Q: What is the target, and what is the starting binder?

A: The target is a bacterial HNH nuclease domain-containing protein, possibly just one domain of it, and the binder is an antibody Fv. Nothing here has been made or tested; structures and outcomes alike are computed.

Q: Here is the target sequence: MAFSEETIQQVWEKATPVAGNDPAVWRQDQCKAWIGRRFYGNRNSEYGWEIDHIVPVSKGGTDNLSNLRPLQWDNNASRQNDRLVCKITASGTHNTEK

And here is the starting Fv: VH: EVQLQQSGPVLVKPGASVKISCKASGYGFSLLIIHWVRQSNGKSLEWIGRINGRNGETSYKHNFKDKASLTVDKSSSTAYMELHSLTSEDSAVYYCARTHFPYWGQGTTLTVSS VL: QAVVTQESALTTSPGETVTLTCRSSTGAITENSEVNWVQEKPDHLFTGLIAGTLDAFPGVPARFSGSLIGDKAALTITGAQTEDEAIYFCALQEGDVTVFGGGTKLTVL

Predicted structure:
């Protein structure tokens, strides 16, 4: 899916800031995994993240910002049966498998 | 805690092959891209190659394509580097590191001596 | 194939600001380039500082920052400390390979 840079930034801003870290650079997804703003779409980084449709497009979900969330890419890939299963989470300053 | 634990130091004769291990603990191996780097005589670092822990895909620096073979064993969360046809010029400390290089293994000293 | 060039040595003092640079022979380093900065302390203790040219890893002391200066990547230490005495490498991702610079020995006196 190709989202505009504006949409990518707006979705990034939905991720959770972490005290002591620049929120323009580092945030956490819903699973509390670290994501890095500049690693959008990068599955070769543990900090890579993607935009997920909360309601899947196959079930009528739209590209409205309210239906979009940022997920670390392996958390995004772990979605089974329309349910988010958090595989990746933070351990200190890095990610680990839950 | 994330750790990369490498196999111990190795002393071999010219012409031998060795296999160095790098075991990841504290996270899922399927997320890992493991880079291999060597440092000779306490000087600059040479990147050897990388391997994707999920699918085994590799990339090598041109001059290491025939020197190194990278593999993974997902069941043990271990990456391996096999070095072939060793010469004294291959004596170095060999490191594994994860993508972006935030954490490194402790290094494996390889000495090739006649 | 790129050649990545760094200053061989720099000397600074505690409290001063020092900037290390990283240049590629194949073209300008831009914000879209992937340059990683790595610190080597005694006994081969390697630690990553900067990912993706600009972004200090979580938990890296705030005095370390990545930037661009002209066509080069830069690592700046604002208010250097004696424990910052180390060798600093930059690593440039170029296609599917990585190229390390020669390293900069930073002395803090």
């Amino acid at each position: 899916m190709a989202f505009s840079e504006e949409t990518i930034q707006q979705v990034w801003e939905k991720a959770t800031p972490v005290a002591g870290n620049d929120p323009a650079v580092w945030r956490q997804d819903q699973c509390k995994a670290w994501i890095g703003r500049r690693f959008y779409g990068n599955r070769n980084s543990e900090y890579g993240w993607e935009i997920d449709h909360i309601v899947p497009v196959s079930k009528g979900g739209t590209d409205n910002l309210s239906n979009l969330r940022p997920l670390q890419w392996d958390n995004n890939a772990s979605r089974q049966n329309d349910r988010l299963v958090c595989k990746i989470t933070a351990s200190g300053t890095h990610n680990t498998e839950k | 805690e994330v750790q990369l634990q490498q196999s111990g130091p190795v002393l071999v004769k010219p012409g031998a092959s060795v296999k160095i291990s790098c075991k990841a603990s504290g996270y899922g191996f399927s997320l890992l891209i493991i880079h291999w780097v060597r440092q000779s005589n306490g000087k600059s670092l040479e990147w050897i190659g990388r391997i994707n822990g999920r699918n085994g895909e590799t990339s090598y620096k041109h001059n290491f394509k025939d020197k190194a073979s990278l593999t993974v064993d997902k069941s043990s969360s271990t990456a391996y580097m096999e070095l072939h046809s060793l010469t004294s010029e291959d004596s170095a400390v060999y490191y594994c590191a994860r993508t972006h290089f935030p954490y490194w293994g402790q290094g494996t000293t390889l000495t090739v001596s006649s | 194939q790129a050649v990545v060039t760094q200053e061989s040595a720099l000397t600074t003092s505690p409290g001063e600001t020092v900037t290390l640079t990283c240049r590629s022979s194949t073209g300008a380093i831009t914000e879209n380039s992937e340059v990683n900065w790595v610190q080597e302390k005694p006994d081969h203790l390697f630690t990553g500082l900067i990912a993706g040219t600009l972004d200090a890893f979580p938990g890296v002391p705030a005095r370390f920052s990545g930037s661009l200066i002209g066509d080069k990547a830069a690592l700046t230490i604002t208010g250097a400390q004696t424990e910052d005495e180390a060798i600093y490498f930059c690593a440039l991702q170029e296609g599917d390979v990585t190229v390390f610079g020669g390293g900069t020995k930073l002395t803090v006196l």

Where is the site?

A: It spans strands carrying Trp26, Trp34 and His94 to Glu97, loops carrying Arg38, Phe39 and Asn44 to Tyr47, and helical Trp73 and Asp74. Target residues have no prefix; H: and L: mark the binder's heavy and light chains, each numbered sequentially.

Q: H:His100, in CDR-H3, touches Phe39 and hydrogen-bonds to Ser45. With tyrosine in its place, is binding predicted to drop?

A: No, it is predicted to stay about level, so the start remains the working design. Tyrosine touches both residues but hydrogen-bonds to Asn42 instead, perhaps an even trade.

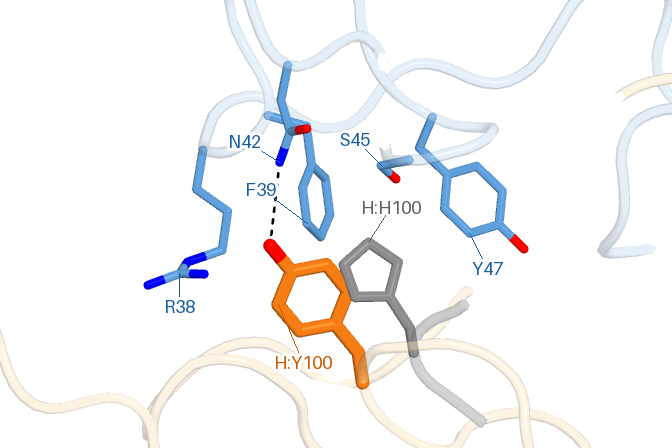
Tyrosine in place of H:His100 near Phe39, Asn42 and Ser45, with the old side chain gray, the new one orange and target residues blue. Throughout, dashed lines are the polar contacts of just the one model drawn; the text follows the consensus of the predictions, so the two can differ.

Q: H:Tyr27, in CDR-H1, rests against Thr96. Is lysine in its place a predicted gain, loss or neutral?

A: A gain, and it is kept. The lysine's backbone hydrogen-bonds to Thr96, and it lies against Glu97, whose negative charge may suit it.

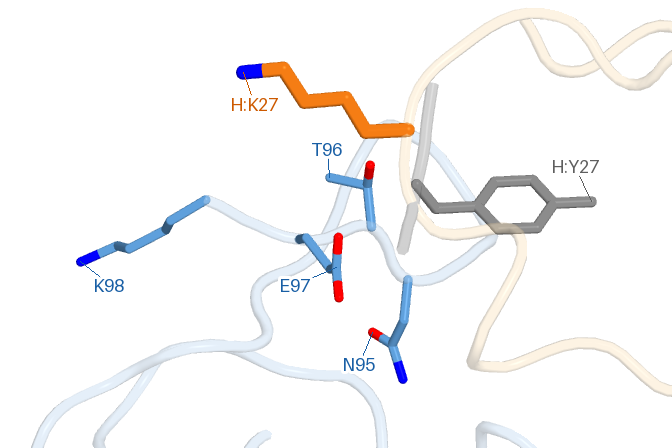
Lysine in place of H:Tyr27, near Thr96 and Glu97.

Q: H:His100 now also touches Tyr47. In this background, does tyrosine in its place tend to improve or spoil predicted binding?

A: It tends to spoil it, so histidine stays. No reliable pose emerges, leaving no contacts to explain why.

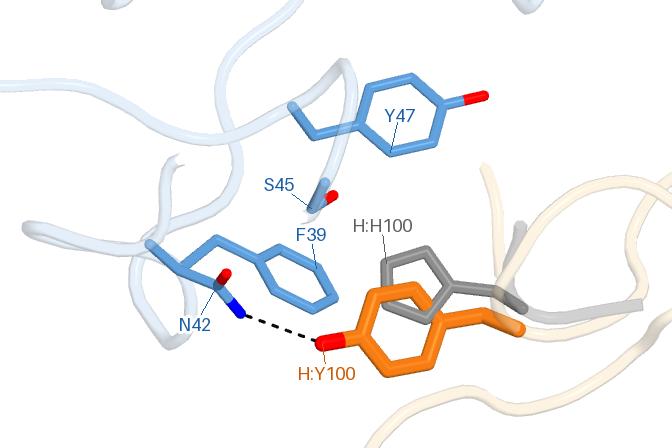
Tyrosine in place of H:His100, near Phe39, Ser45 and Tyr47.

Q: L:Pro58, in CDR-L2, sits against Trp26, Trp34 and Thr93. Assume methionine replaces it. Is binding predicted to drop?

A: No, it is predicted to rise, and methionine joins the working design. It keeps those contacts and reaches Tyr47, which H:His100 and L:Phe57 release. A flexible, nonpolar chain probably fills this aromatic patch better.

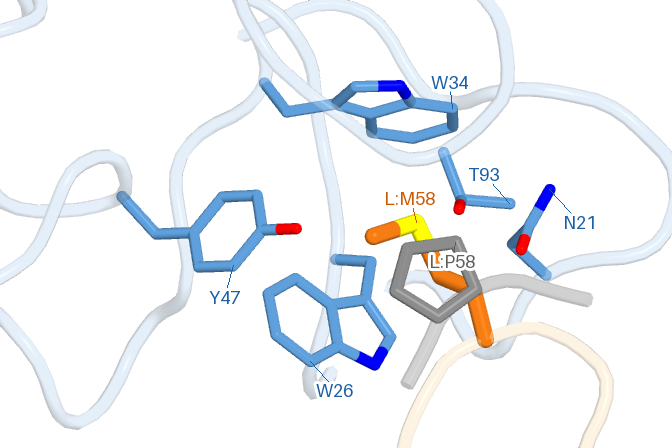
Methionine in place of L:Pro58, near Trp26, Trp34, Tyr47 and Thr93.

Q: H:Leu31 contacts Glu46, Trp73, Ile88 and Asn95, and H:Tyr103 contacts His94. How would you label isoleucine and phenylalanine in their respective places?

A: A predicted gain, and both carry forward. Isoleucine adds Asp74, phenylalanine stays against His94, and H:Gln3 gains a hydrogen bond to His94. The fit may be closer, but neither replacement can be credited alone.

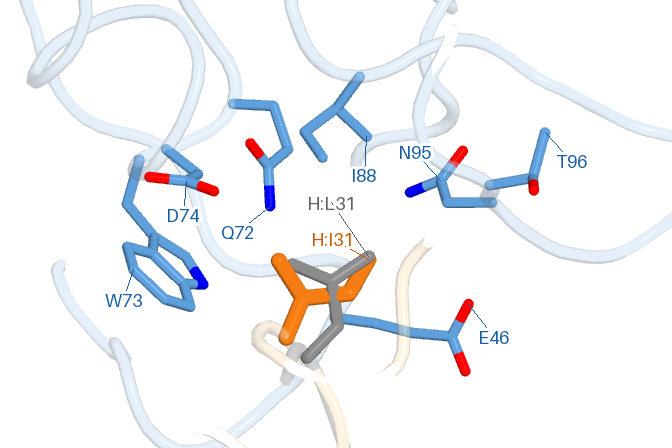
Isoleucine in place of H:Leu31, near Glu46, Trp73, Asp74 and Ile88.

Q: H:Pro102, in CDR-H3, has no lasting contact with the target. Does arginine in its place improve or spoil predicted binding?

A: It improves it and is kept. Arginine hydrogen-bonds to Thr93, while H:Thr99 now touches Tyr47 and hydrogen-bonds to Glu46. Losing proline may let the loop settle closer.

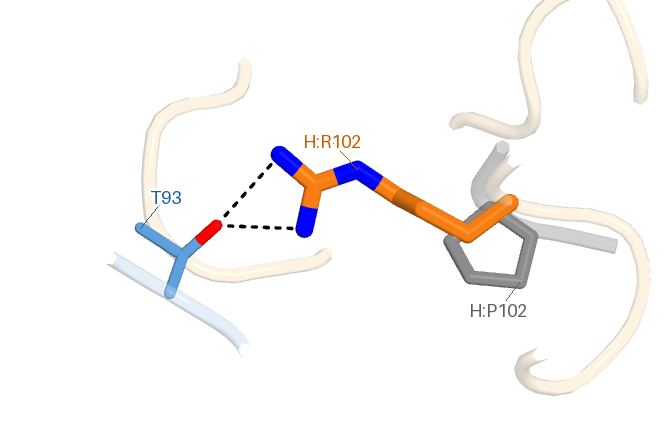
Arginine in place of H:Pro102, near Thr93.

Q: Suppose asparagine replaces H:His100, which lies against Phe39 and hydrogen-bonds to Ser45. Is binding predicted to drop?

A: Yes, sharply, so histidine stays. Asparagine keeps the hydrogen bond but loses the close fit against Phe39 and Ser45, suggesting that the ring matters too.

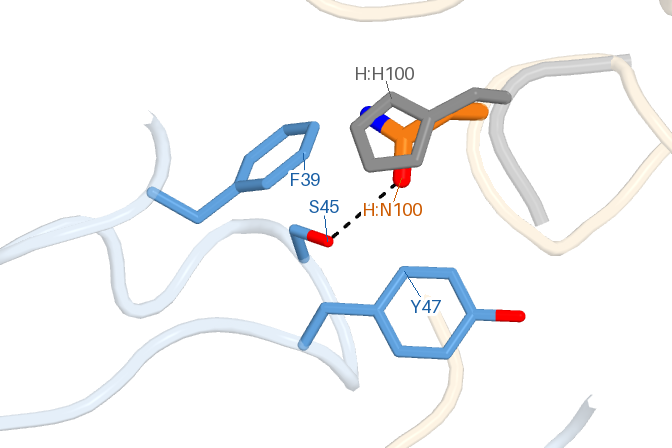
Asparagine in place of H:His100, near Phe39 and Ser45.

Q: H:Gly28 grazes Glu97, H:Gly53 makes no steady contact, and H:Phe103 touches His94. With leucine, alanine and tyrosine in their respective places, is it gain, loss or neutral?

A: A predicted gain, and all three are kept. Leucine lies along Asn95, Thr96 and Glu97, the restored tyrosine hydrogen-bonds to His94, and alanine makes no steady contact. H:Arg102 also hydrogen-bonds to Tyr47. Better coverage of the strand may help, though the shares cannot be separated here.

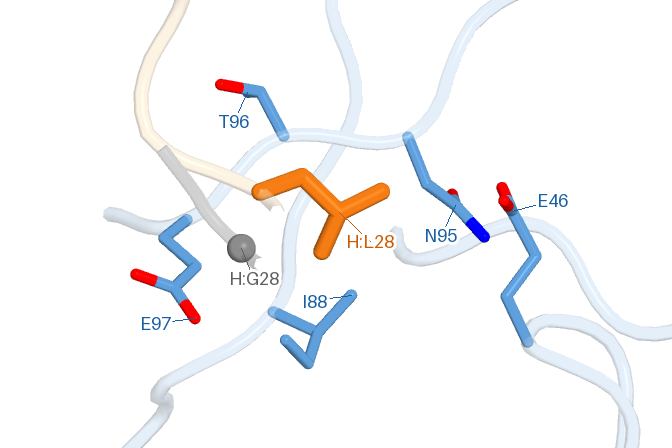
Leucine in place of H:Gly28, near Asn95, Thr96 and Glu97.

Q: L:Asp55, in CDR-L2, touches Val25 and forms a salt bridge with Arg38. Does leucine in its place help or hurt predicted binding?

A: It hurts badly and is discarded. Leucine touches more of the target, adding Trp26, Gly36 and Phe39, but the salt bridge goes and H:Tyr103 leaves His94. Nonpolar contact apparently cannot replace the charge pairing.

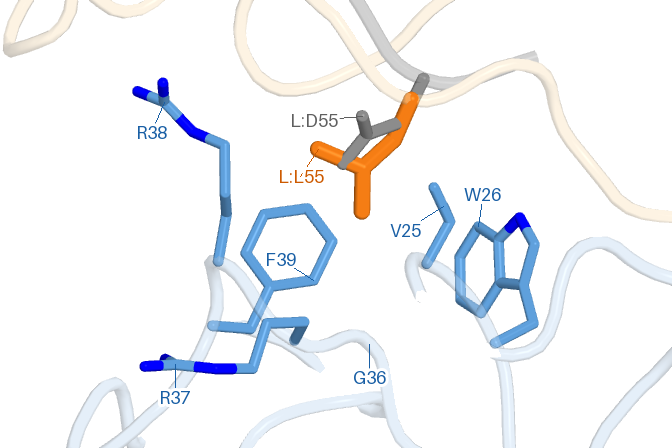
Leucine in place of L:Asp55, near Val25, Trp26, Arg38 and Phe39.

Q: H:Asn52 only brushes Asn44, as L:Leu54 does Arg38. Assume aspartate and proline take their respective places. Is binding predicted to drop?

A: Yes, and neither is kept. Aspartate has no steady contact and proline still just brushes Arg38, but the backbone hydrogen bonds from L:Glu31 and L:Gly52 to Arg38 disappear. Proline may distort CDR-L2, though aspartate could also contribute.

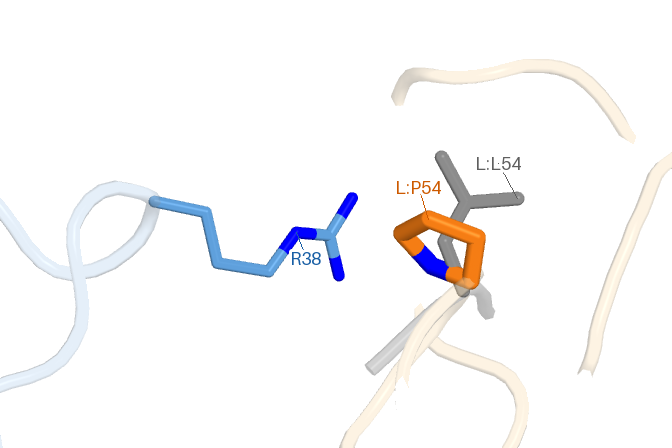
Proline in place of L:Leu54, near Arg38.

Q: H:Lys27 touches Glu97, H:Thr99 engages Glu46 and Tyr47, and L:Met58 contacts Trp26, Trp34, Tyr47 and Thr93. How would you label tyrosine, lysine and leucine in their respective places?

A: A large predicted loss, so the working design stands. The binder shifts: tyrosine hardly reaches Glu97, lysine meets Asn44 instead, and leucine misses Tyr47. Loosening around Tyr47 may matter, but no single replacement can be blamed.

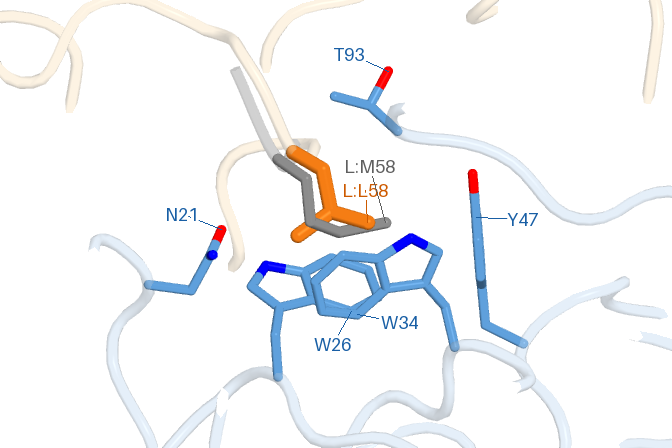
Leucine in place of L:Met58, near Trp26, Trp34, Tyr47 and Thr93.

Q: Does tyrosine alone in place of L:Met58, in that same aromatic patch, improve or spoil predicted binding?

A: It spoils it severely, so methionine stays. Tyrosine keeps the contacts and hydrogen-bonds to Tyr47 and the Thr93 backbone, but H:Arg102 loses its own bond to that backbone. The rigid ring may crowd the heavy chain.

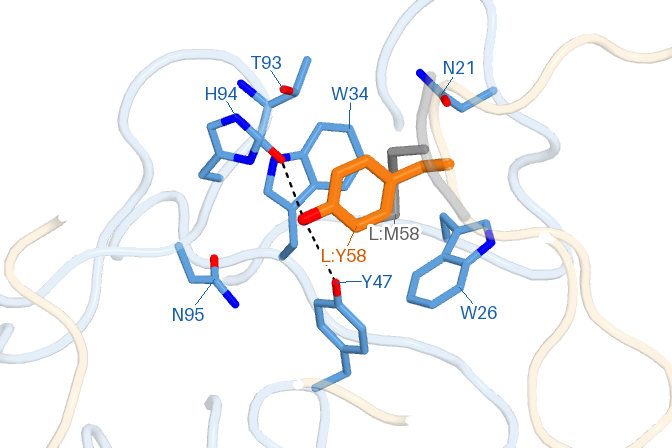
Tyrosine in place of L:Met58, near Trp26, Trp34, Tyr47 and Thr93.

Q: H:Leu28 lies along Asn95, Thr96 and Glu97. With alanine in its place, is binding predicted to drop?

A: Yes, steeply, so leucine stays. Alanine reaches only Thr96, and H:Tyr103 hydrogen-bonds to Thr93 instead of His94. Leucine's bulk seems important for covering the strand.

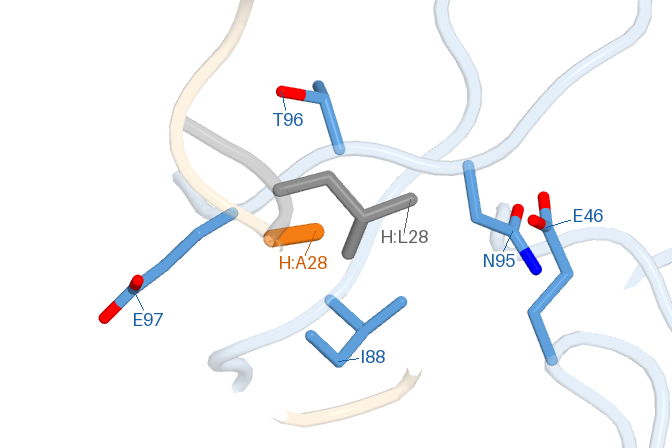
Alanine in place of H:Leu28, near Asn95, Thr96 and Glu97.

Q: H:Ile31 contacts Glu46, Trp73, Asp74 and Ile88, and H:Arg102 hydrogen-bonds to Tyr47 and Thr93. With leucine and lysine in their respective places, is it gain, loss or neutral?

A: A large predicted loss, and neither is kept. Leucine misses Glu46, and lysine holds only the Thr93 backbone. Shape may matter beyond chemical class, at either position or both.

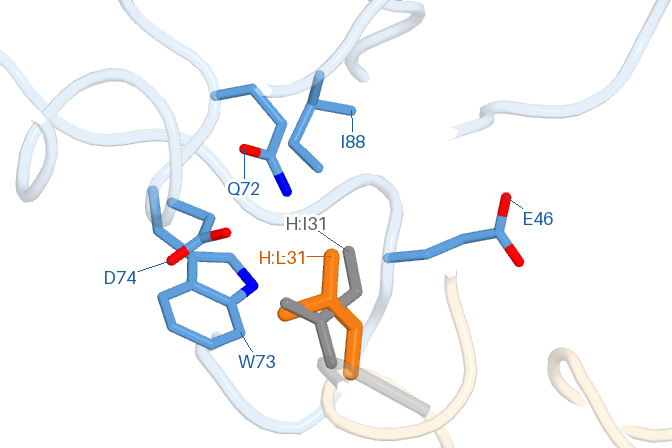
Leucine in place of H:Ile31, near Glu46, Trp73, Asp74 and Ile88.

Q: H:Thr99 touches Tyr47 and hydrogen-bonds to Glu46. Does isoleucine in its place help or hurt predicted binding?

A: It hurts greatly, so threonine stays. Isoleucine touches both residues but loses the hydrogen bond, probably leaving Glu46 beside a group that cannot satisfy it.

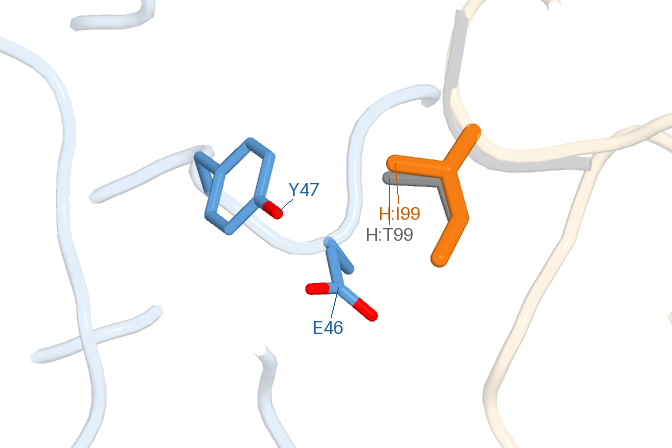
Isoleucine in place of H:Thr99, near Glu46 and Tyr47.

Q: H:Arg54, in CDR-H2, touches Trp73 and forms a salt bridge with Asp74, close to the like-charged Lys87. H:Arg102 bonds to Tyr47 and Thr93. Assume leucine and glutamine take their respective places. Is binding predicted to drop?

A: Yes, sharply, so both arginines stay. Leucine keeps Trp73 without the salt bridge. Glutamine bonds to Tyr47 and the Thr93 backbone, but H:Thr99 loses Glu46 and Tyr47. Either loss could outweigh any relief near Lys87.

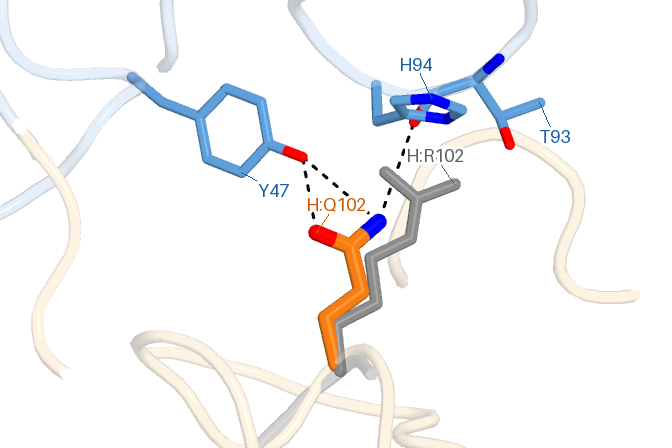
Glutamine in place of H:Arg102, near Tyr47 and Thr93.

Q: Which design is best overall?

A: The working design, predicted to bind far better than the start, with a confidently modelled interface. It differs by H:Lys27, H:Leu28, H:Ile31, H:Ala53, H:Arg102 and L:Met58.

Its sequence is: VH: EVQLQQSGPVLVKPGASVKISCKASGKLFSILIIHWVRQSNGKSLEWIGRINARNGETSYKHNFKDKASLTVDKSSSTAYMELHSLTSEDSAVYYCARTHFRYWGQGTTLTVSS VL: QAVVTQESALTTSPGETVTLTCRSSTGAITENSEVNWVQEKPDHLFTGLIAGTLDAFMGVPARFSGSLIGDKAALTITGAQTEDEAIYFCALQEGDVTVFGGGTKLTVL

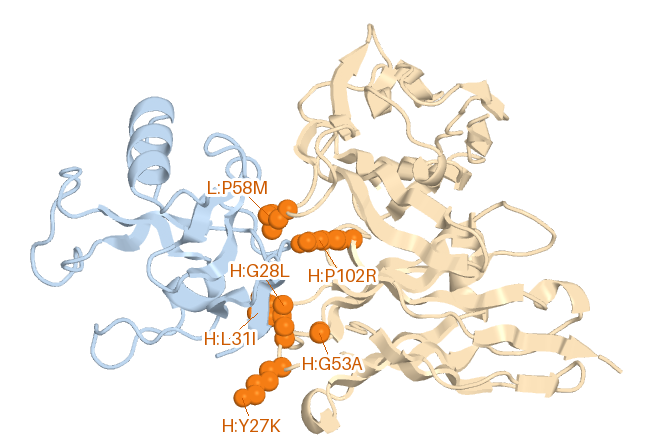
The final complex, with the target pale blue, the binder pale orange and side chains that differ from the start as orange spheres.

Q: What does this target want from a binder?

A: The predictions favor lysine at H:27 beside Glu97, a sizeable nonpolar side chain at H:28 along the strand, and flexible methionine at L:58 in the aromatic patch. They favor an acid at L:55 for Arg38, threonine's hydroxyl at H:99 for Glu46, histidine's ring at H:100 for Phe39 and Ser45, and arginine at H:102 for Tyr47 and Thr93. Support for H:Ile31, H:Arg54 and H:Tyr103 comes only from combined replacements.

They disfavor shrinking H:28 or H:100, putting tyrosine at L:58, and trading a salt bridge or hydrogen bond for nonpolar contact, even when the new side chain touches more of the target.